A glutamate, its acidic side chain projecting from a β-strand, marked the middle of the site on the target, a bacterial BolA family transcriptional regulator. The binder was a nanobody, numbered here sequentially along its chain, as is the target. All structures and binding effects were computed from modelled interfaces, not measured.

Target sequence: MRVQLNMNSTQRIAIIKQRLQEHFSPESLEVIDDSEKHRGHPGSLTGAGHYTVLIAAECFANKSRIVVHREIYGILNDLIPQEIHALQIKVLSAIS

Starting nanobody: EVQLVESGGGLVQAGGSLRLSCVASGITFGNGSLAWYRQPPGNERDWVATIFKDKPYAADSVKGRFTVSRDNAKNTLYLQMNSLEPEDTATYYCWDNSRQIWGQGTLVTVSS

The two are predicted to dock like this:
Amino acid sequence: MRVQLNMNSTQRIAIIKQRLQEHFSPESLEVIDDSEKHRGHPGSLTGAGHYTVLIAAECFANKSRIVVHREIYGILNDLIPQEIHALQIKVLSAIS
Amino acid sequence: EVQLVESGGGLVQAGGSLRLSCVASGITFGNGSLAWYRQPPGNERDWVATIFKDKPYAADSVKGRFTVSRDNAKNTLYLQMNSLEPEDTATYYCWDNSRQIWGQGTLVTVSS
Repeated sequence: MRVQLNMNSTQRIAIIKQRLQEHFSPESLEVIDDSEKHRGHPGSLTGAGHYTVLIAAECFANKSRIVVHREIYGILNDLIPQEIHALQIKVLSAIS
Repeated sequence: EVQLVESGGGLVQAGGSLRLSCVASGITFGNGSLAWYRQPPGNERDWVATIFKDKPYAADSVKGRFTVSRDNAKNTLYLQMNSLEPEDTATYYCWDNSRQIWGQGTLVTVSS
């Protein structure tokens, strides 16, 4: 039952992308594995990864960044901390 | 087999302009996100600009000065950099988000 908790980074990226794609239909979605930047950190010894999400979606236009961050964390909550040790979110604004 | 190759970097004086290119080989750029990142000397890699389909996005520090674009016929991603400042000095990397690959980088040095 708990064997699923040992996903590799490619699988984690795929799941993060899939969920955010399904929920927000983003115009742009980038997911980067930043685990090397945090090597030597206590969390990095557990095999859990550090990820940065860059996301732009039309549905964010009427929401504060705090609300958007909470929605994204809510979608990924079951993966934290077992698969995602740290998650950085950057909400992108289009160039007008 | 699959590669992203950046070019166009060099030494330029403040206020100058450069155009960076990123050519893909072994793959064809699709509709996924393509991006430019930069790593200043002694600092972490920072996001610069992204293009998804034909819609550009840019970091606040470069908005109005840098323009990302792509030419799918040439399988090339571009970064037009205008009004360059010394703090723009960095190695610039191309990123294909769909394939999770980085280019080798091209060095931009802006002198005052």

Each candidate was made from, and compared with, the best design so far, called the reference.

## Candidate 1: P56R

P56R replaced Pro56 in the binder's CDR2, whose contacts were unknown because the starting design could not be placed reliably. Carrying P56R, the binder was predicted to attach more firmly, and it became the reference. Arg56 formed a backbone-to-backbone hydrogen bond with target Ile95. That bond did not involve the arginine side chain, so the contact alone did not explain the gain.

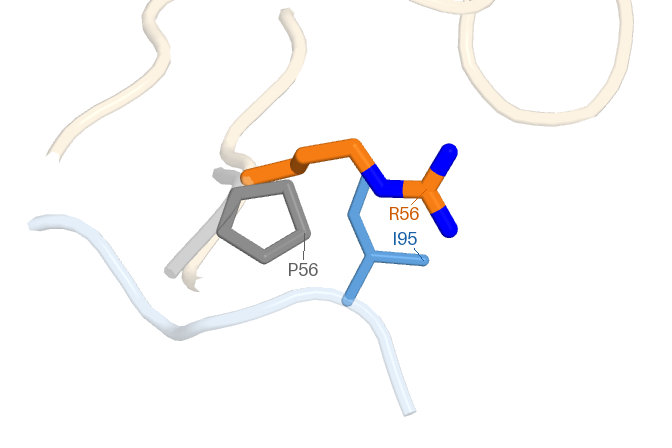
P56R beside target Ile95, with the old side chain gray, the new one orange and the target's residues blue. The close-ups each come from a single predicted structure, whose polar contacts are dashed; the text follows the consensus of the predictions, so the two can differ.

## Candidate 2: N97D

N97D altered CDR3, where Asn97 touched target Glu30 and made backbone-mediated hydrogen bonds with target Lys17, Leu29 and Val31. Once N97D was in the sequence, predicted affinity was higher, and the mutation was kept. Asp97 lost the Leu29 bond but added a salt bridge to Lys17, which probably outweighed the repulsion from nearby Glu30.

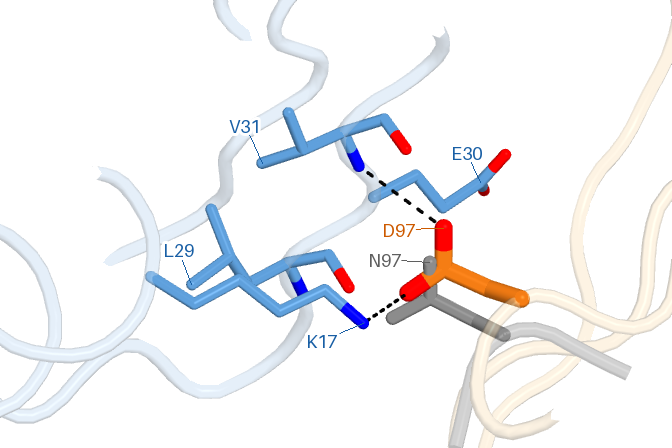
N97D with target Lys17, Leu29, Glu30 and Val31.

## Candidate 3: Y57E

Y57E removed a CDR2 ring that lay against target Ser28, Ala56, Leu92, Ser93 and Ala94. Compared with the reference, it was predicted to reduce affinity greatly and was dropped. Glu57 touched only target Lys90 and Leu92, and the pose shifted, rearranging the contacts of binder Trp47. A charged side chain probably suited this largely nonpolar patch poorly.

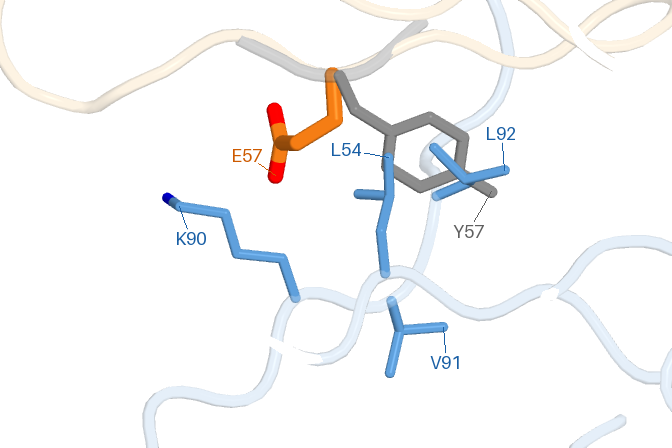
Y57E with target Leu54, Lys90, Val91 and Leu92, the old binder overlaid on the new pose.

## Candidate 4: R56P, D97N, R99N

R56P and D97N restored the original residues facing target Ile95 and Lys17, while R99N changed a CDR3 residue with no lasting contact. With all three, the binder was expected to attach far less firmly, so the reference stood. Pro56 still made the backbone bond and Asn99 stayed clear of the target, but Asn97 lacked the salt bridge. That loss plausibly contributed, though it was not isolated here.

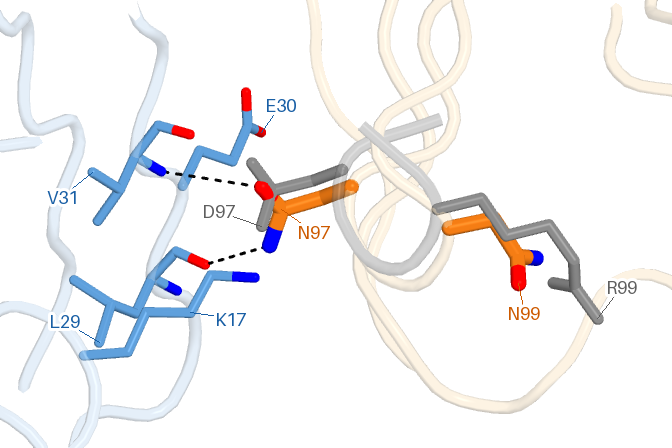
D97N and R99N with target Lys17, Leu29, Glu30 and Val31.

## Candidate 5: F52Y

F52Y added a hydroxyl to a CDR2 ring resting on target Glu27 and Ser28. With it in place, computed affinity was essentially unchanged, and Phe52 stayed. Tyr52 touched the same residues, its hydroxyl apparently finding no useful partner.

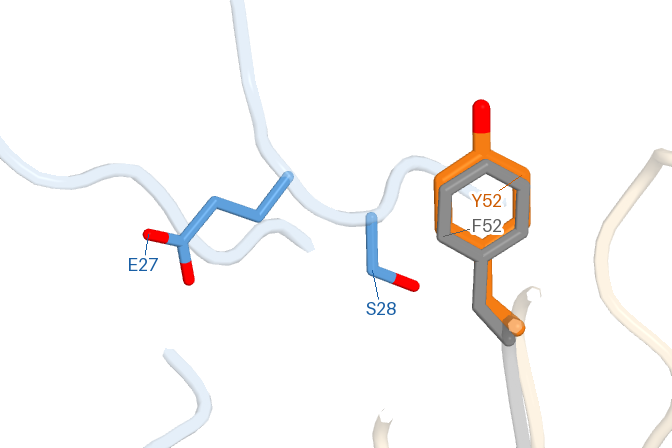
F52Y with target Glu27 and Ser28.

## Candidate 6: Y57L

Y57L put a smaller hydrophobic residue in place of the tyrosine covering the patch around target Leu92. It was predicted to reduce affinity and was set aside. Leu57 reached only Leu92, and binder Thr50 and Phe52 also lost contacts, although binder Asp46 gained a salt bridge to target Lys90. Hydrophobicity alone seemed no substitute for the ring's breadth.

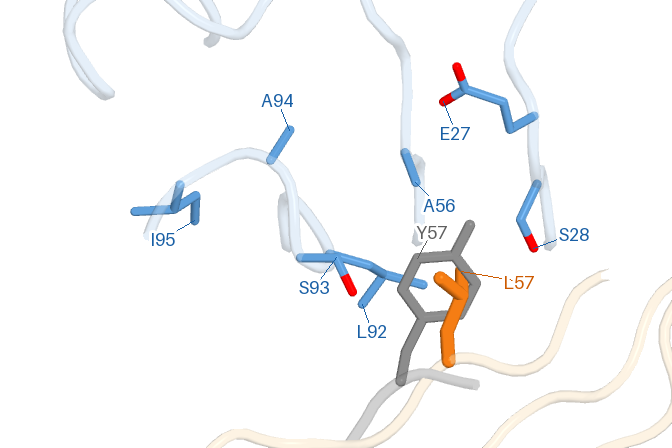
Y57L with target Glu27, Ser28, Ala56 and Leu92 through Ile95.

## Candidate 7: Q100N

Q100N shortened Gln100 in CDR3, which touched target Ile13 and hydrogen-bonded to the backbone of target Val31. Carrying it, the binder was predicted to hold far less firmly, so Gln100 remained. No dependable binding geometry emerged. Asparagine offered the same amide on a chain one carbon shorter, suggesting that reach mattered.

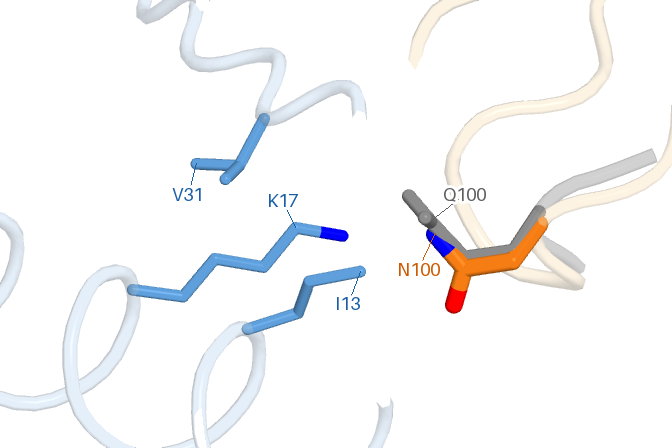
Q100N with target Ile13, Lys17 and Val31.

## Candidate 8: S33A, F52I

S33A changed a CDR1 serine that hydrogen-bonded to target Ser28 and touched Glu30, while F52I replaced the ring over target Glu27 and Ser28. Once both were present, modelled affinity was higher, and this became the reference. Ala33 kept only the Glu30 contact and Ile52 only Ser28. These reduced contacts did not explain the gain, and neither mutation could be credited alone.

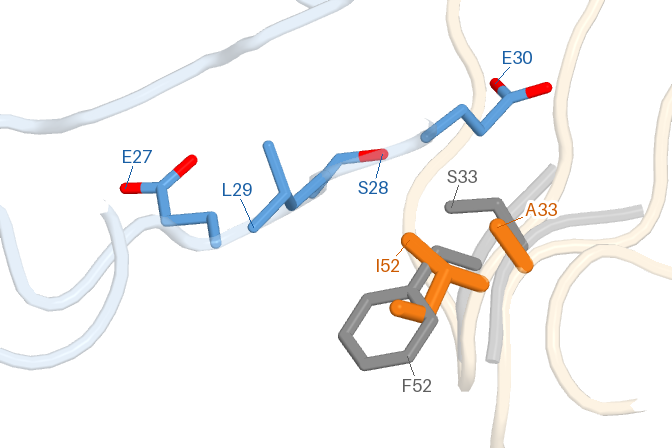
S33A and F52I with target Glu27 through Glu30.

## Candidate 9: L34V

L34V trimmed a CDR1 residue that made no persistent contact with the target. It was predicted to leave affinity about the same and was not adopted. Val34 also stayed out of the interface, which probably made this conservative exchange harmless.

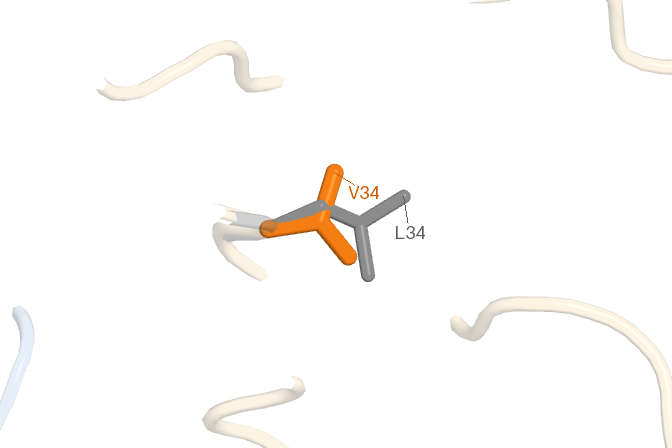
L34V, with no target residue near enough to draw.

## Candidate 10: T50H, D97N

T50H enlarged a CDR2 threonine hydrogen-bonded to target Glu30, and D97N neutralized the partner of target Lys17. With this pair, the binder was expected to attach much less firmly, and both were discarded. The model settled on no clear pose. Position 97 had already favored aspartate, and histidine may additionally have crowded Glu30.

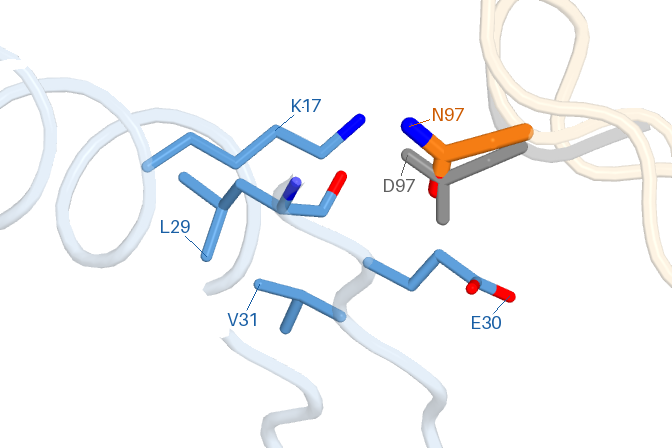
D97N with target Lys17, Leu29, Glu30 and Val31, overlaid on the earlier design's pose.

## Candidate 11: Y57K, A58V

Y57K replaced the tyrosine on the Leu92 patch, by now also hydrogen-bonded to target Glu27, and A58V enlarged its neighbor against target Ile95. With both in the sequence, predicted affinity was far lower, and neither was kept. New contacts could not be assigned reliably. Loss of the ring was a likely cause, although valine's share remained unknown.

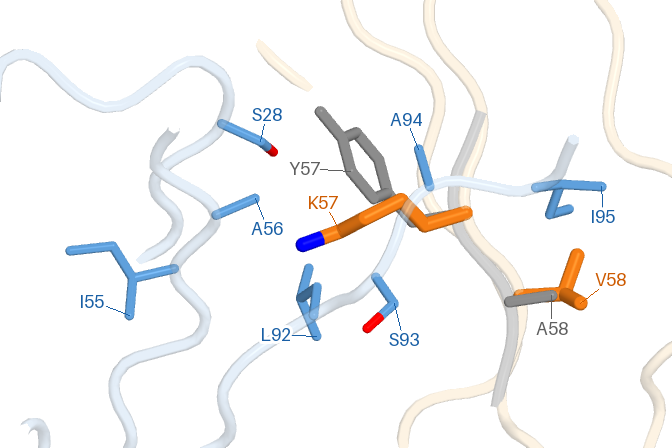
Y57K and A58V near target Ser28, Ala56 and Leu92 through Ile95, overlaid on the earlier design's pose.

## Candidate 12: Y57V, W95E, Q100V

Y57V replaced the same tyrosine, W95E a CDR3 tryptophan lying against target Ile32, and Q100V the glutamine at target Ile13 and Val31. Together they were predicted to reduce affinity sharply and were rejected. The binder's placement became uncertain. Losing aromatic surface and a hydrogen-bonding amide could each have contributed.

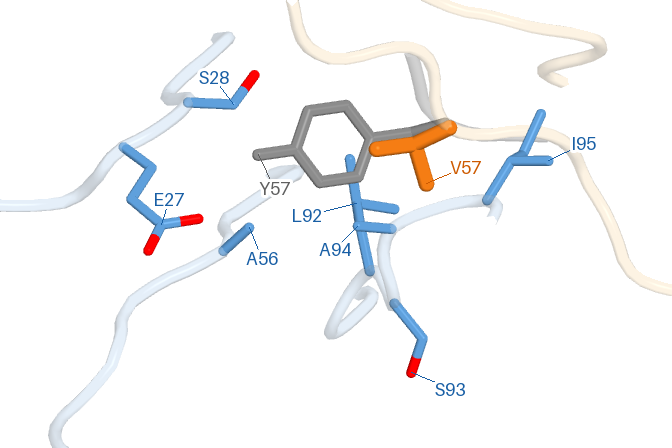
Y57V near target Glu27, Ser28, Ala56 and Leu92 through Ile95, overlaid on the earlier design's pose.

## Candidate 13: N31D, I52D, R99N

I52D changed the residue touching target Ser28, while N31D in CDR1 and R99N in CDR3 changed residues without stable contacts. Carrying all three, the binder was predicted to attach more firmly, and it became the reference. Asp52 added a hydrogen bond to Ser28, whereas Asp31 and Asn99 remained unengaged. Pairing a carboxylate with serine plausibly helped, but so might the shift in overall charge.

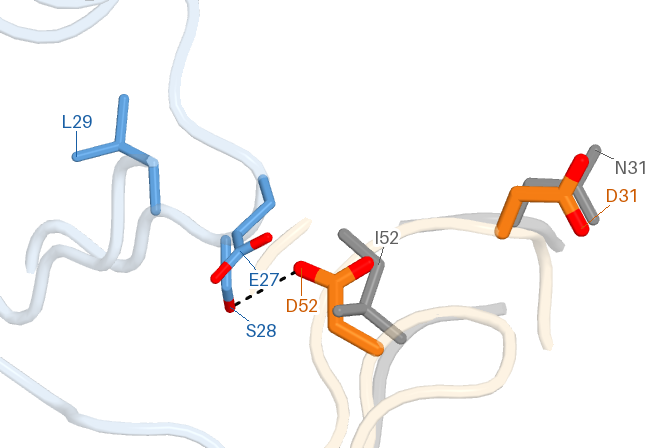
I52D and N31D with target Glu27, Ser28 and Leu29.

## Candidate 14: A35R, R56V

A35R enlarged a CDR1 alanine that just grazed target Glu30, and R56V changed the backbone partner of target Ile95. Once both were introduced, computed affinity was much lower, and the reference stood. Val56 kept the backbone bond and Arg35 reached target Leu54. Despite gains elsewhere, binder Ala33 lost its contact with Glu30, and Tyr37 and Thr50 lost their hydrogen bonds to it. Arginine's bulk may have disturbed this cluster, though it was not tested alone.

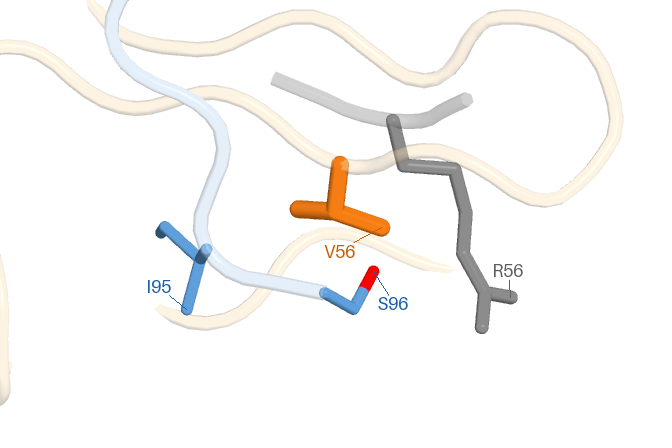
R56V with target Ile95 and Ser96.

## Candidate 15: Y57L, D97Y

Y57L removed the ring on the target's Leu92 patch, and D97Y removed the charge paired with target Lys17. The pair was predicted to reduce affinity greatly and was dropped. The binder adopted a different pose, with Leu57 against target Gln11 and Ile15, and Tyr97 against target Asp78, Leu79 and Glu83. Losing both anchors probably left too little to hold the earlier arrangement.

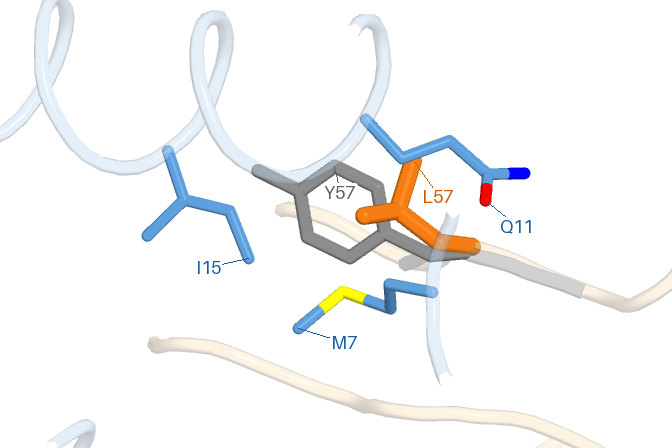
Y57L with target Met7, Gln11 and Ile15, the old binder overlaid on the new pose.

## Candidate 16: D97I

D97I replaced the aspartate that engaged target Lys17, Glu30 and Val31. Carrying it, the binder was expected to attach far less firmly, so Asp97 stayed. No trustworthy pose was found, presumably because isoleucine could supply neither the salt bridge nor a side-chain hydrogen bond.

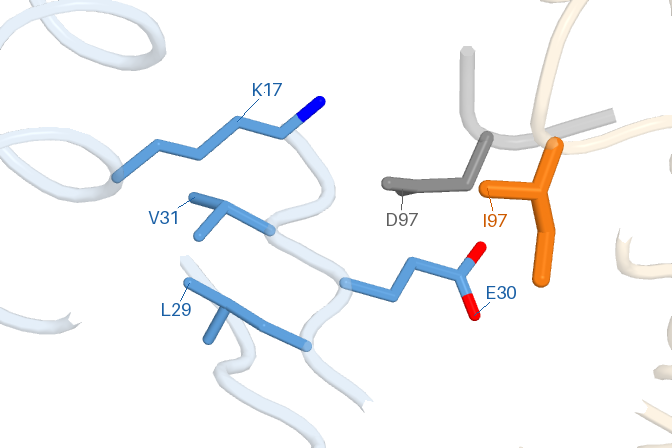
D97I with target Lys17, Leu29, Glu30 and Val31.

## What the predictions favored

Candidate 13 was the best overall, with predicted binding far better than that of the starting nanobody. It carried N31D, S33A, F52D, P56R, N97D and R99N.

Final nanobody: EVQLVESGGGLVQAGGSLRLSCVASGITFGDGALAWYRQPPGNERDWVATIDKDKRYAADSVKGRFTVSRDNAKNTLYLQMNSLEPEDTATYYCWDDSNQIWGQGTLVTVSS

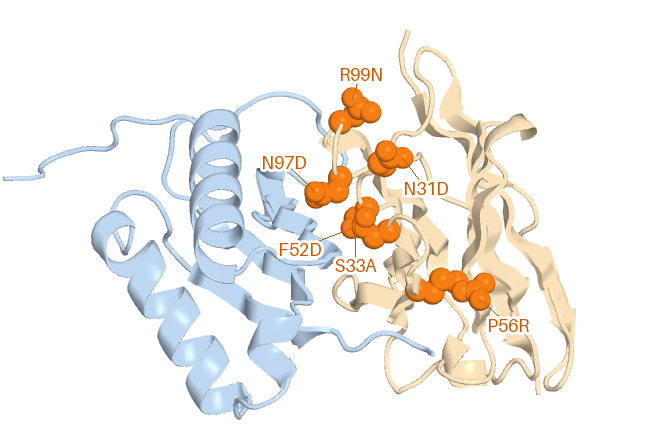
The final complex, with the target pale blue, the binder pale orange and side chains that differ from the start as orange spheres.

In this confidently modelled interface, binder Tyr37 and Thr50 hydrogen-bonded to the target's central glutamate, Glu30. Binder Tyr37, Trp95 and Trp102 gathered around target Ile32, and binder Trp47 covered target Leu54, Lys90 and Leu92. Binder Arg45 and Lys55, never varied, formed salt bridges with target Asp34 and Glu27, respectively.

The predictions most clearly favored a broad tyrosine ring at binder position 57 for the target's Leu92 patch, an aspartate at 97 for target Lys17, and a glutamine at 100 long enough to reach the backbone of target Val31. Arginine was preferred to proline at 56, for unclear reasons. More tentatively, combined mutations favored small residues at 33 and 35, threonine at 50 and a hydrogen-bond acceptor at 52. The changes to avoid were removing the ring at 57, neutralizing 97, shortening 100 and, probably, adding bulk around target Glu30.